Student: The target is a Sel1 repeat family protein from Gammaproteobacteria.

Target sequence: MTSAKTALLFATSLTAFTTLAGQPLPAPTASSELSYEAYVSSTKPIKCLYGYAAEKVGDHDAAIAIFEDCIERFNSVYSMIWLAQIYDTGVGIPRDERKATALMRRGALTDDEAGYSALAKYHYGIALIEGKGTAVDRTAGINWLKKASAAGVEEATSYLDTLN

Starting minibinder: SEFEKLVDDVEDVLQAAARAIFFNSSLETFQALSEALKDANSKLVDFFDANEDELSKAERKEYYSLQQIVDIFLEEMAEIIEQKEEAAQ

Computed backbone of the complex, before any changes:
Amino acid sequence: MTSAKTALLFATSLTAFTTLAGQPLPAPTASSELSYEAYVSSTKPIKCLYGYAAEKVGDHDAAIAIFEDCIERFNSVYSMIWLAQIYDTGVGIPRDERKATALMRRGALTDDEAGYSALAKYHYGIALIEGKGTAVDRTAGINWLKKASAAGVEEATSYLDTLN
Amino acid sequence: SEFEKLVDDVEDVLQAAARAIFFNSSLETFQALSEALKDANSKLVDFFDANEDELSKAERKEYYSLQQIVDIFLEEMAEIIEQKEEAAQ
């Protein structure tokens, strides 16, 4: 059960492209309006969810480009967390724990109305405690987990309860 | 406009679904979001089908783009619901 909770948070990003029966996606007609790459230049905030959709269908280049533009254009913590996940798993791009942790740190420092910053605080706190993509700093990590817990992240509360 | 309102309603549910995925919400929350997304989108689809010729090229592009993301999120939520139902057994 414990693994299922963690896997569920990130399982929705994995291998969704296989639901297309292993067939290549129809080639987008040269920058067609229906291709995921076409959404990189959109100025609508909903476009960040298109990065998620692109990742689900296996268009990793489009997903990364959309999330990067969303981070630059909207300071999107949603996109910071997804891009950090991509760097952490290395699907479609070389794995890079330093970049993943840097994105979680940026998300943890960014206030957002949707509350994604609380999750970024949790993940950054874990990275500090474990030395993942950063030097170990247990005191700072615990402080970040306390902030995430106070913001309602149950995983942070549970983790803190296991520390003695 | 009516089109803009219907699009906004769908986008609001999509944003709530995106948050529910990240926060690992309850089975009941995903069931409610799946039904809300279907309901909001069916109203948009009905409006589009009745009014397509009166919409701009940009509005039609927006509609088709939105249908792609709706399909992905409905599929993801259906998979999450199935997994949570199995875990509850």

All structures and binding changes here are predicted, not measured.

What happens to binding with the binder substitution Phe23Gly?

Tutor: It is predicted to weaken. In helix 1, Phe23 rests against the target's Tyr116 and Leu119, and glycine has no side chain to cover them. The binder also shifts, and its Arg19 loses a hydrogen bond to the backbone of target Ala114. The starting design remains our template.

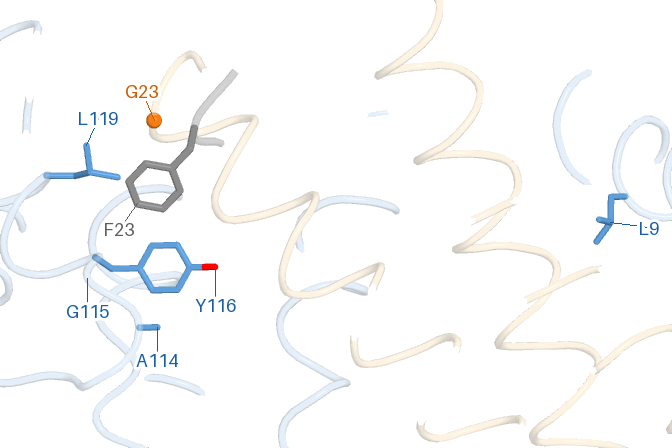
Phe23Gly, with the old side chain gray, the new residue orange, and target residues including Tyr116 and Leu119 blue. Dashes in these pictures mark polar contacts in a single prediction; only those that persist from model to model count as bonds in the text.

Student: Does Leu14Thr with Ala87Leu undermine what the template does well?

Tutor: No, predicted binding keeps pace. Leu14 in helix 1 only grazes target Ile46 and Leu49, while threonine settles against Leu49. Position 87 in helix 3 makes no lasting contact either way. Neither substitution is carried forward.

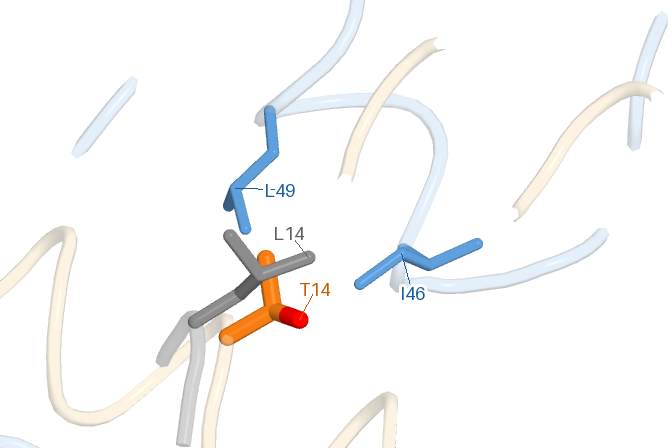
Leu14Thr beside target Ile46 and Leu49.

Student: Give me a call on Glu62Trp with Leu66Phe: keep, cut, or indifferent?

Tutor: Cut; modelled binding worsens. In helix 3, position 62 trades a salt bridge with target Lys44 for contact with Tyr39, and the backbone hydrogen bond at 66 moves from target Tyr50 to Tyr39. Losing the charge pair may hurt, but the substitutions cannot be judged separately.

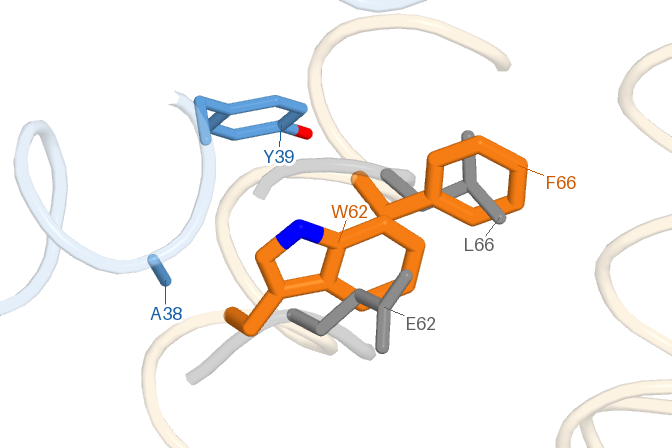
Glu62Trp and Leu66Phe near target Ala38 and Tyr39, with the old binder overlaid on the new pose.

Student: Is Ile69Tyr a favourable change?

Tutor: No, it is predicted to be unfavourable. Ile69 in helix 3 nestles against target Leu49 and Tyr50. Tyrosine keeps Tyr50 and reaches Tyr36, Tyr39 and Ala53, but leaves Leu49, while binder Arg19 stops leaning on target Tyr116. The larger ring may push the binder out of position.

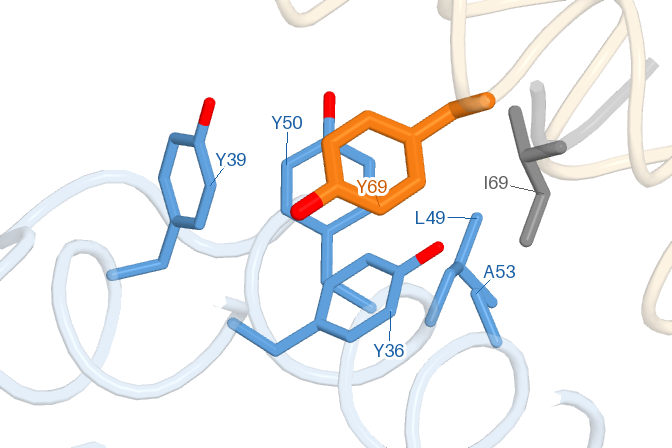
Ile69Tyr among target Tyr36, Tyr39, Leu49, Tyr50 and Ala53.

Student: How do Gln15Met and Ile72Met together affect the bound state?

Tutor: Its computed stability is essentially unaltered. Each flexible methionine inherits the same target partners: Ile46 and Leu49 for position 15 in helix 1, Ala53 and Lys56 for 72 in helix 3. Binder Leu14 gains contact with target Ile46, without evident benefit. The template stays.

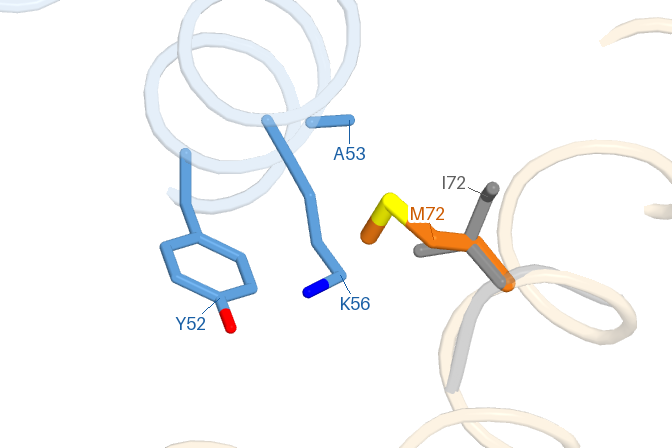
Ile72Met near target Tyr52, Ala53 and Lys56, with the old binder overlaid.

Student: What happens if we go with Glu76Trp?

Tutor: Predicted binding gets much weaker. Glu76 in helix 3 forms a salt bridge with target Lys56. Tryptophan lies against target Tyr52 instead, and that bulky, uncharged contact is apparently a poor replacement.

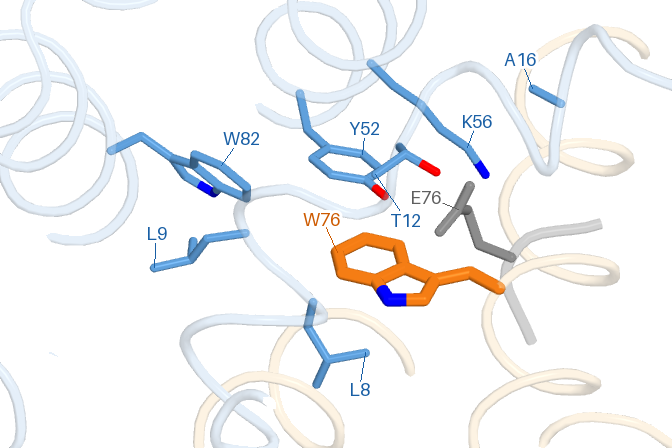
Glu76Trp with target residues including Tyr52, Lys56 and Trp82.

Student: Does Ile72Phe undermine the template?

Tutor: No, it builds on it, improving predicted binding. Phenylalanine retains target Ala53 and Lys56 and adds Tyr52, plausibly because its ring suits an aromatic neighbour. Binder Leu14 also settles onto target Ile46, though that happens in the methionine variant without a gain. This variant becomes the template.

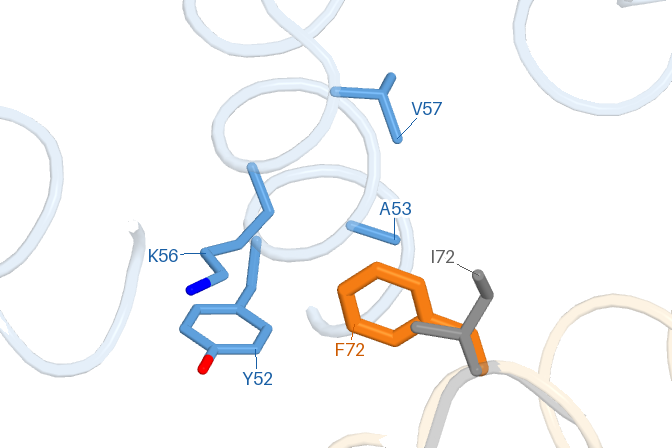
Ile72Phe beside target Tyr52, Ala53, Lys56 and Val57, with the old binder overlaid.

Student: Keep, cut, or indifferent on Leu14Lys?

Tutor: Cut; expected binding worsens sharply. Leu14 now touches target Ile46, and placing a charge against that hydrophobic surface would probably be costly. The lysine variant cannot be placed reliably on the target, so its contacts are unknown.

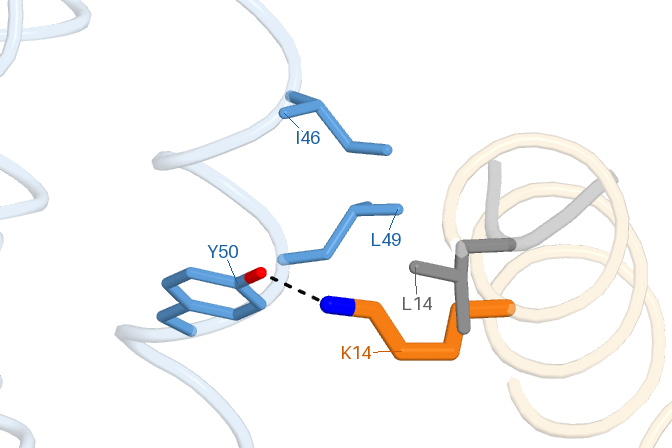
Leu14Lys with target Ile46, Leu49 and Tyr50.

Student: Could you say whether Glu4Gln is favourable?

Tutor: It is predicted to be neutral. Glu4, early in helix 1, has no persistent target partner, and glutamine merely brushes target Lys44. The template keeps glutamate.

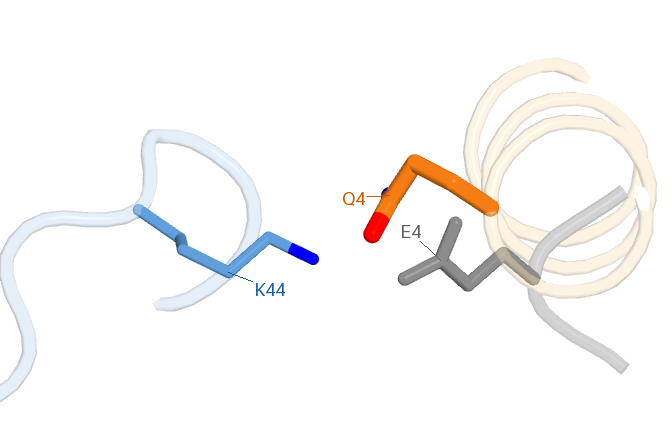
Glu4Gln near target Lys44.

Student: How would you characterise the impact of Gln83Glu on the bound state?

Tutor: Its modelled stability is about the same. Neither residue, late in helix 3, holds onto the target. Binder Gln68 gains a contact with target Leu34, but the template is unchanged.

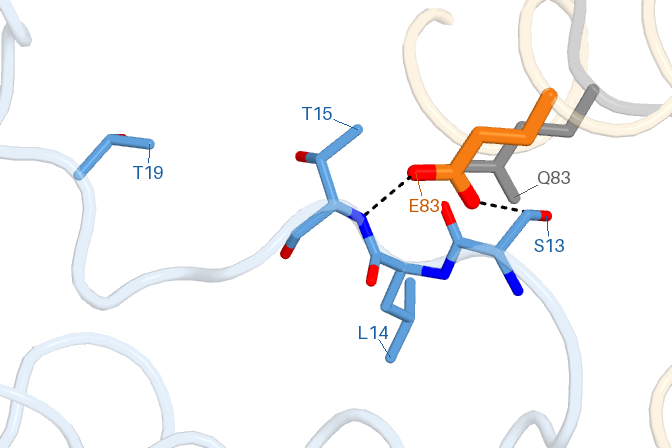
Gln83Glu with target Ser13, Leu14, Thr15 and Thr19.

Student: What happens to binding with Phe22Leu and Glu75Met?

Tutor: It is predicted to improve, and both enter the template. In helix 1, leucine meets the same target residues as phenylalanine: Tyr78, Ile81, Trp82, Tyr116 and Leu119. Position 75 in helix 3 has no steady partner before or after.

As the binder shifts, its Ile21 gains contact with target Tyr52, and its Phe23 with Leu119. Binder Arg19 gains a backbone hydrogen bond to target Tyr116 while losing its packing against Ala114. A smaller residue at 22 may let the helix seat better, though this pair alone cannot assign credit.

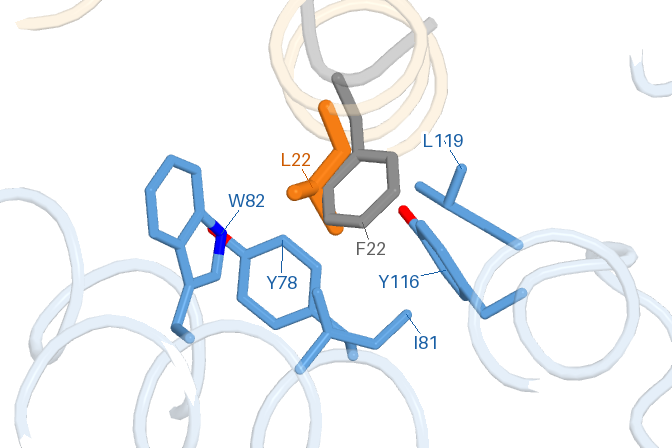
Phe22Leu among target Tyr78, Ile81, Trp82, Tyr116 and Leu119.

Student: Does Arg19Glu with Leu22His undermine that template?

Tutor: Yes, predicted binding falls steeply. Glutamate still touches target Ala114 and Tyr116 but loses arginine's hydrogen bond to the Ala114 backbone; its charged side chain cannot donate one. Histidine keeps leucine's neighbours and hydrogen bonds to target Trp82, yet brings a polar ring into a largely hydrophobic patch. Either substitution, or both, could be responsible.

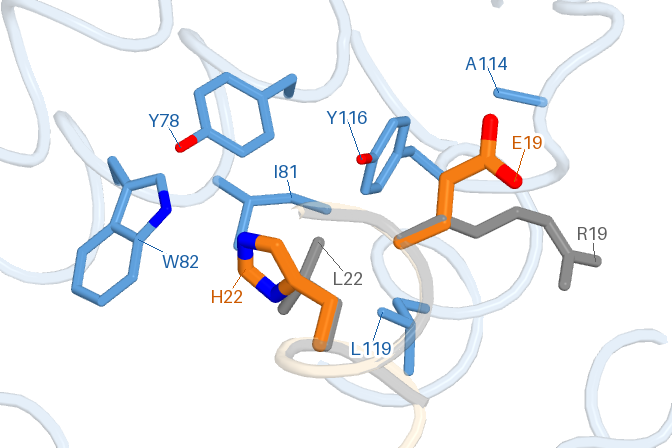
Arg19Glu and Leu22His near target Trp82, Ala114 and Tyr116, with the old binder overlaid.

Student: What is your call on Arg19Glu with Leu22Tyr?

Tutor: Cut; computed binding is far worse. Position 19 loses its hydrogen bonds to both target Ala114 and Tyr116, and tyrosine at 22 loses contact with target Tyr78. Arg19Glu is a shared suspect, but both variants also put a polar ring at 22, so neither isolates it.

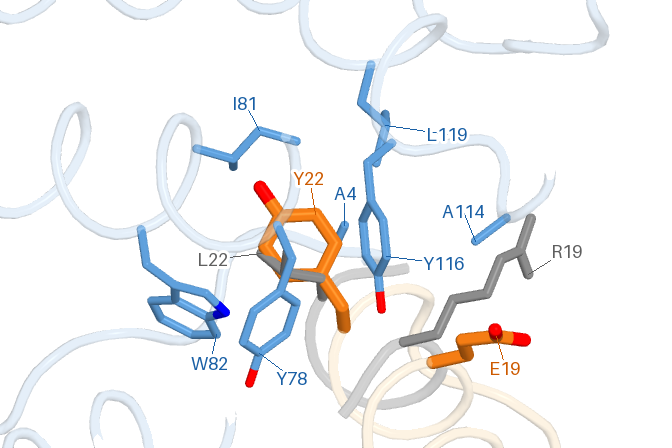
Arg19Glu and Leu22Tyr near target Tyr78, Trp82, Ala114 and Tyr116.

Student: Is the reversal Met75Glu favourable?

Tutor: It is neither favourable nor harmful in the prediction. Neither side chain engages the target steadily. This points to Phe22Leu as the source of the earlier paired gain. Met75 stays in the template.

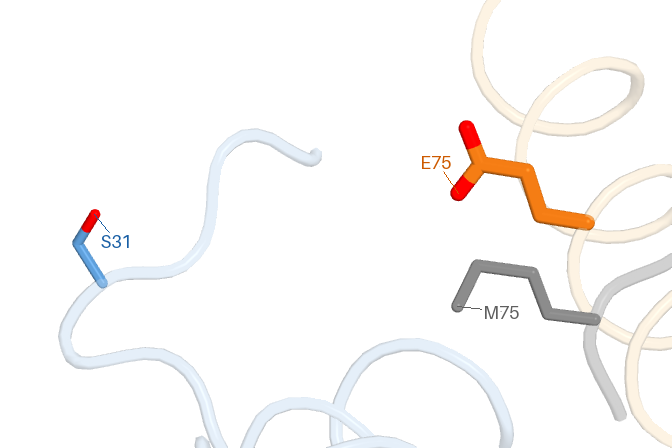
Met75Glu near target Ser31.

Student: What does Leu22Ala do to the bound state?

Tutor: It is predicted to stabilise it, and Ala22 joins the template. Alanine keeps only target Tyr116, giving up Tyr78, Ile81, Trp82 and Leu119, so the contacts alone do not explain the gain. The binder shifts again, and the trend from phenylalanine through leucine to alanine suggests that less bulk lets helix 1 sit more comfortably.

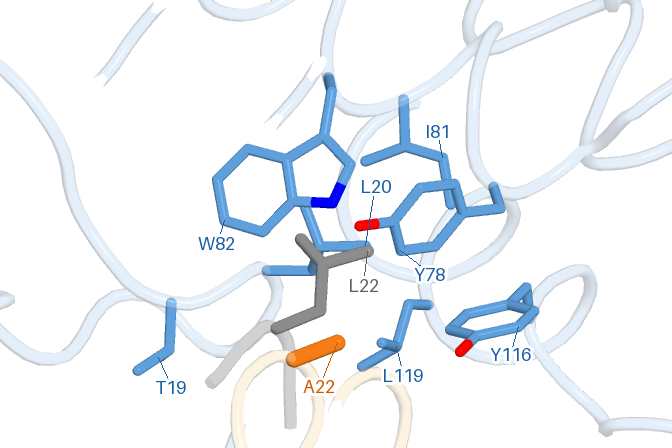
Leu22Ala among target Tyr78, Ile81, Trp82, Tyr116 and Leu119.

Student: What happens with Gln83Asn?

Tutor: Nothing really; predicted binding is roughly unchanged. The pose moves, but neither amide finds a lasting target partner. Gln83 stays.

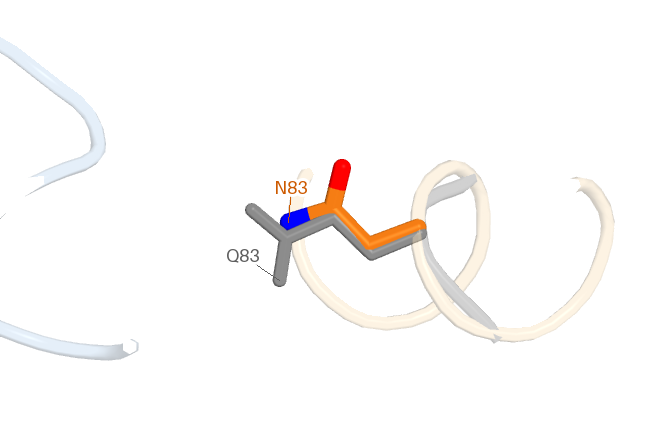
Gln83Asn with the old binder overlaid and no target residue close enough to draw.

Student: Does Phe72Asp with Ile80Arg undermine the template?

Tutor: Yes, modelled binding weakens. Aspartate keeps target Ala53 and hydrogen bonds to Tyr36, but abandons Tyr52 and Lys56. Further along helix 3, arginine at 80 skims target Tyr52, where isoleucine has no regular contact. Binder Ile69 also gains target Leu49. Losing the ring at 72 is a plausible cause, although Ile80Arg may contribute.

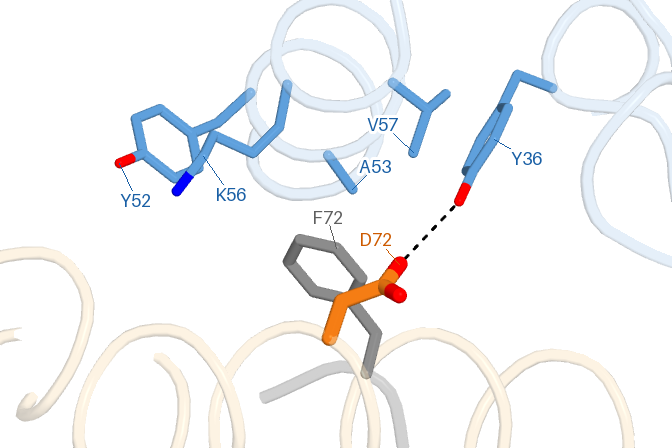
Phe72Asp with target Tyr36, Tyr52, Ala53, Lys56 and Val57.

Student: Which design comes out best overall?

Tutor: The one carrying Phe22Ala, Ile72Phe and Glu75Met. It is predicted to bind far better than the start, with a confidently modelled interface.

Final sequence: SEFEKLVDDVEDVLQAAARAIAFNSSLETFQALSEALKDANSKLVDFFDANEDELSKAERKEYYSLQQIVDFFLMEMAEIIEQKEEAAQ

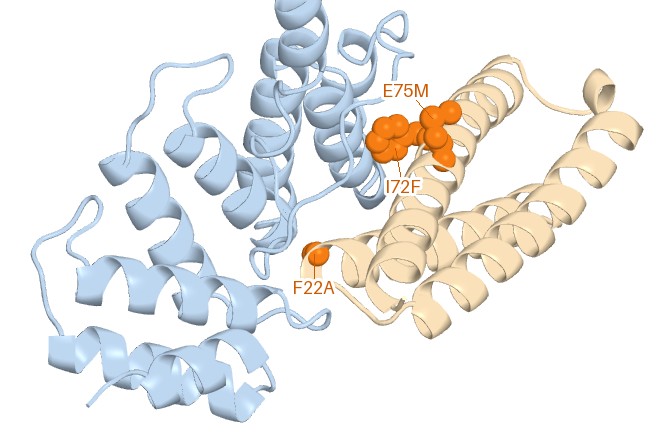
The final complex, with the target pale blue, the binder pale orange, and side chains that differ from the start as orange spheres.

Student: What does this target want from a binder?

Tutor: The predictions favour hydrophobic contacts along helices 1 and 3, supported by charge pairs. On helix 1, they favour a small Ala22 beside a large Phe23, which covers target Tyr116 and Leu119. Binder Arg19 hydrogen bonds to target Ala114 and Tyr116, though its contribution is never isolated. Position 14, near target Ile46 and Leu49, accepts leucine or threonine.

On helix 3, they favour Ile69 against target Tyr50 and an aromatic Phe72 across target Tyr52, Ala53 and Lys56. Acidic binder residues meet the target's lysines: Glu76 pairs with Lys56, while Glu62 and helix 1's Glu11 pair with Lys44.

The substitutions tried at binder positions 4, 75, 83 and 87 matter little. The predictions argue against lysine at 14, glycine at 23, tyrosine at 69, glutamate at 19 combined with a polar ring at 22, and trading salt bridges for bulky aromatics. A side chain that touches more of this target does not necessarily fit it better.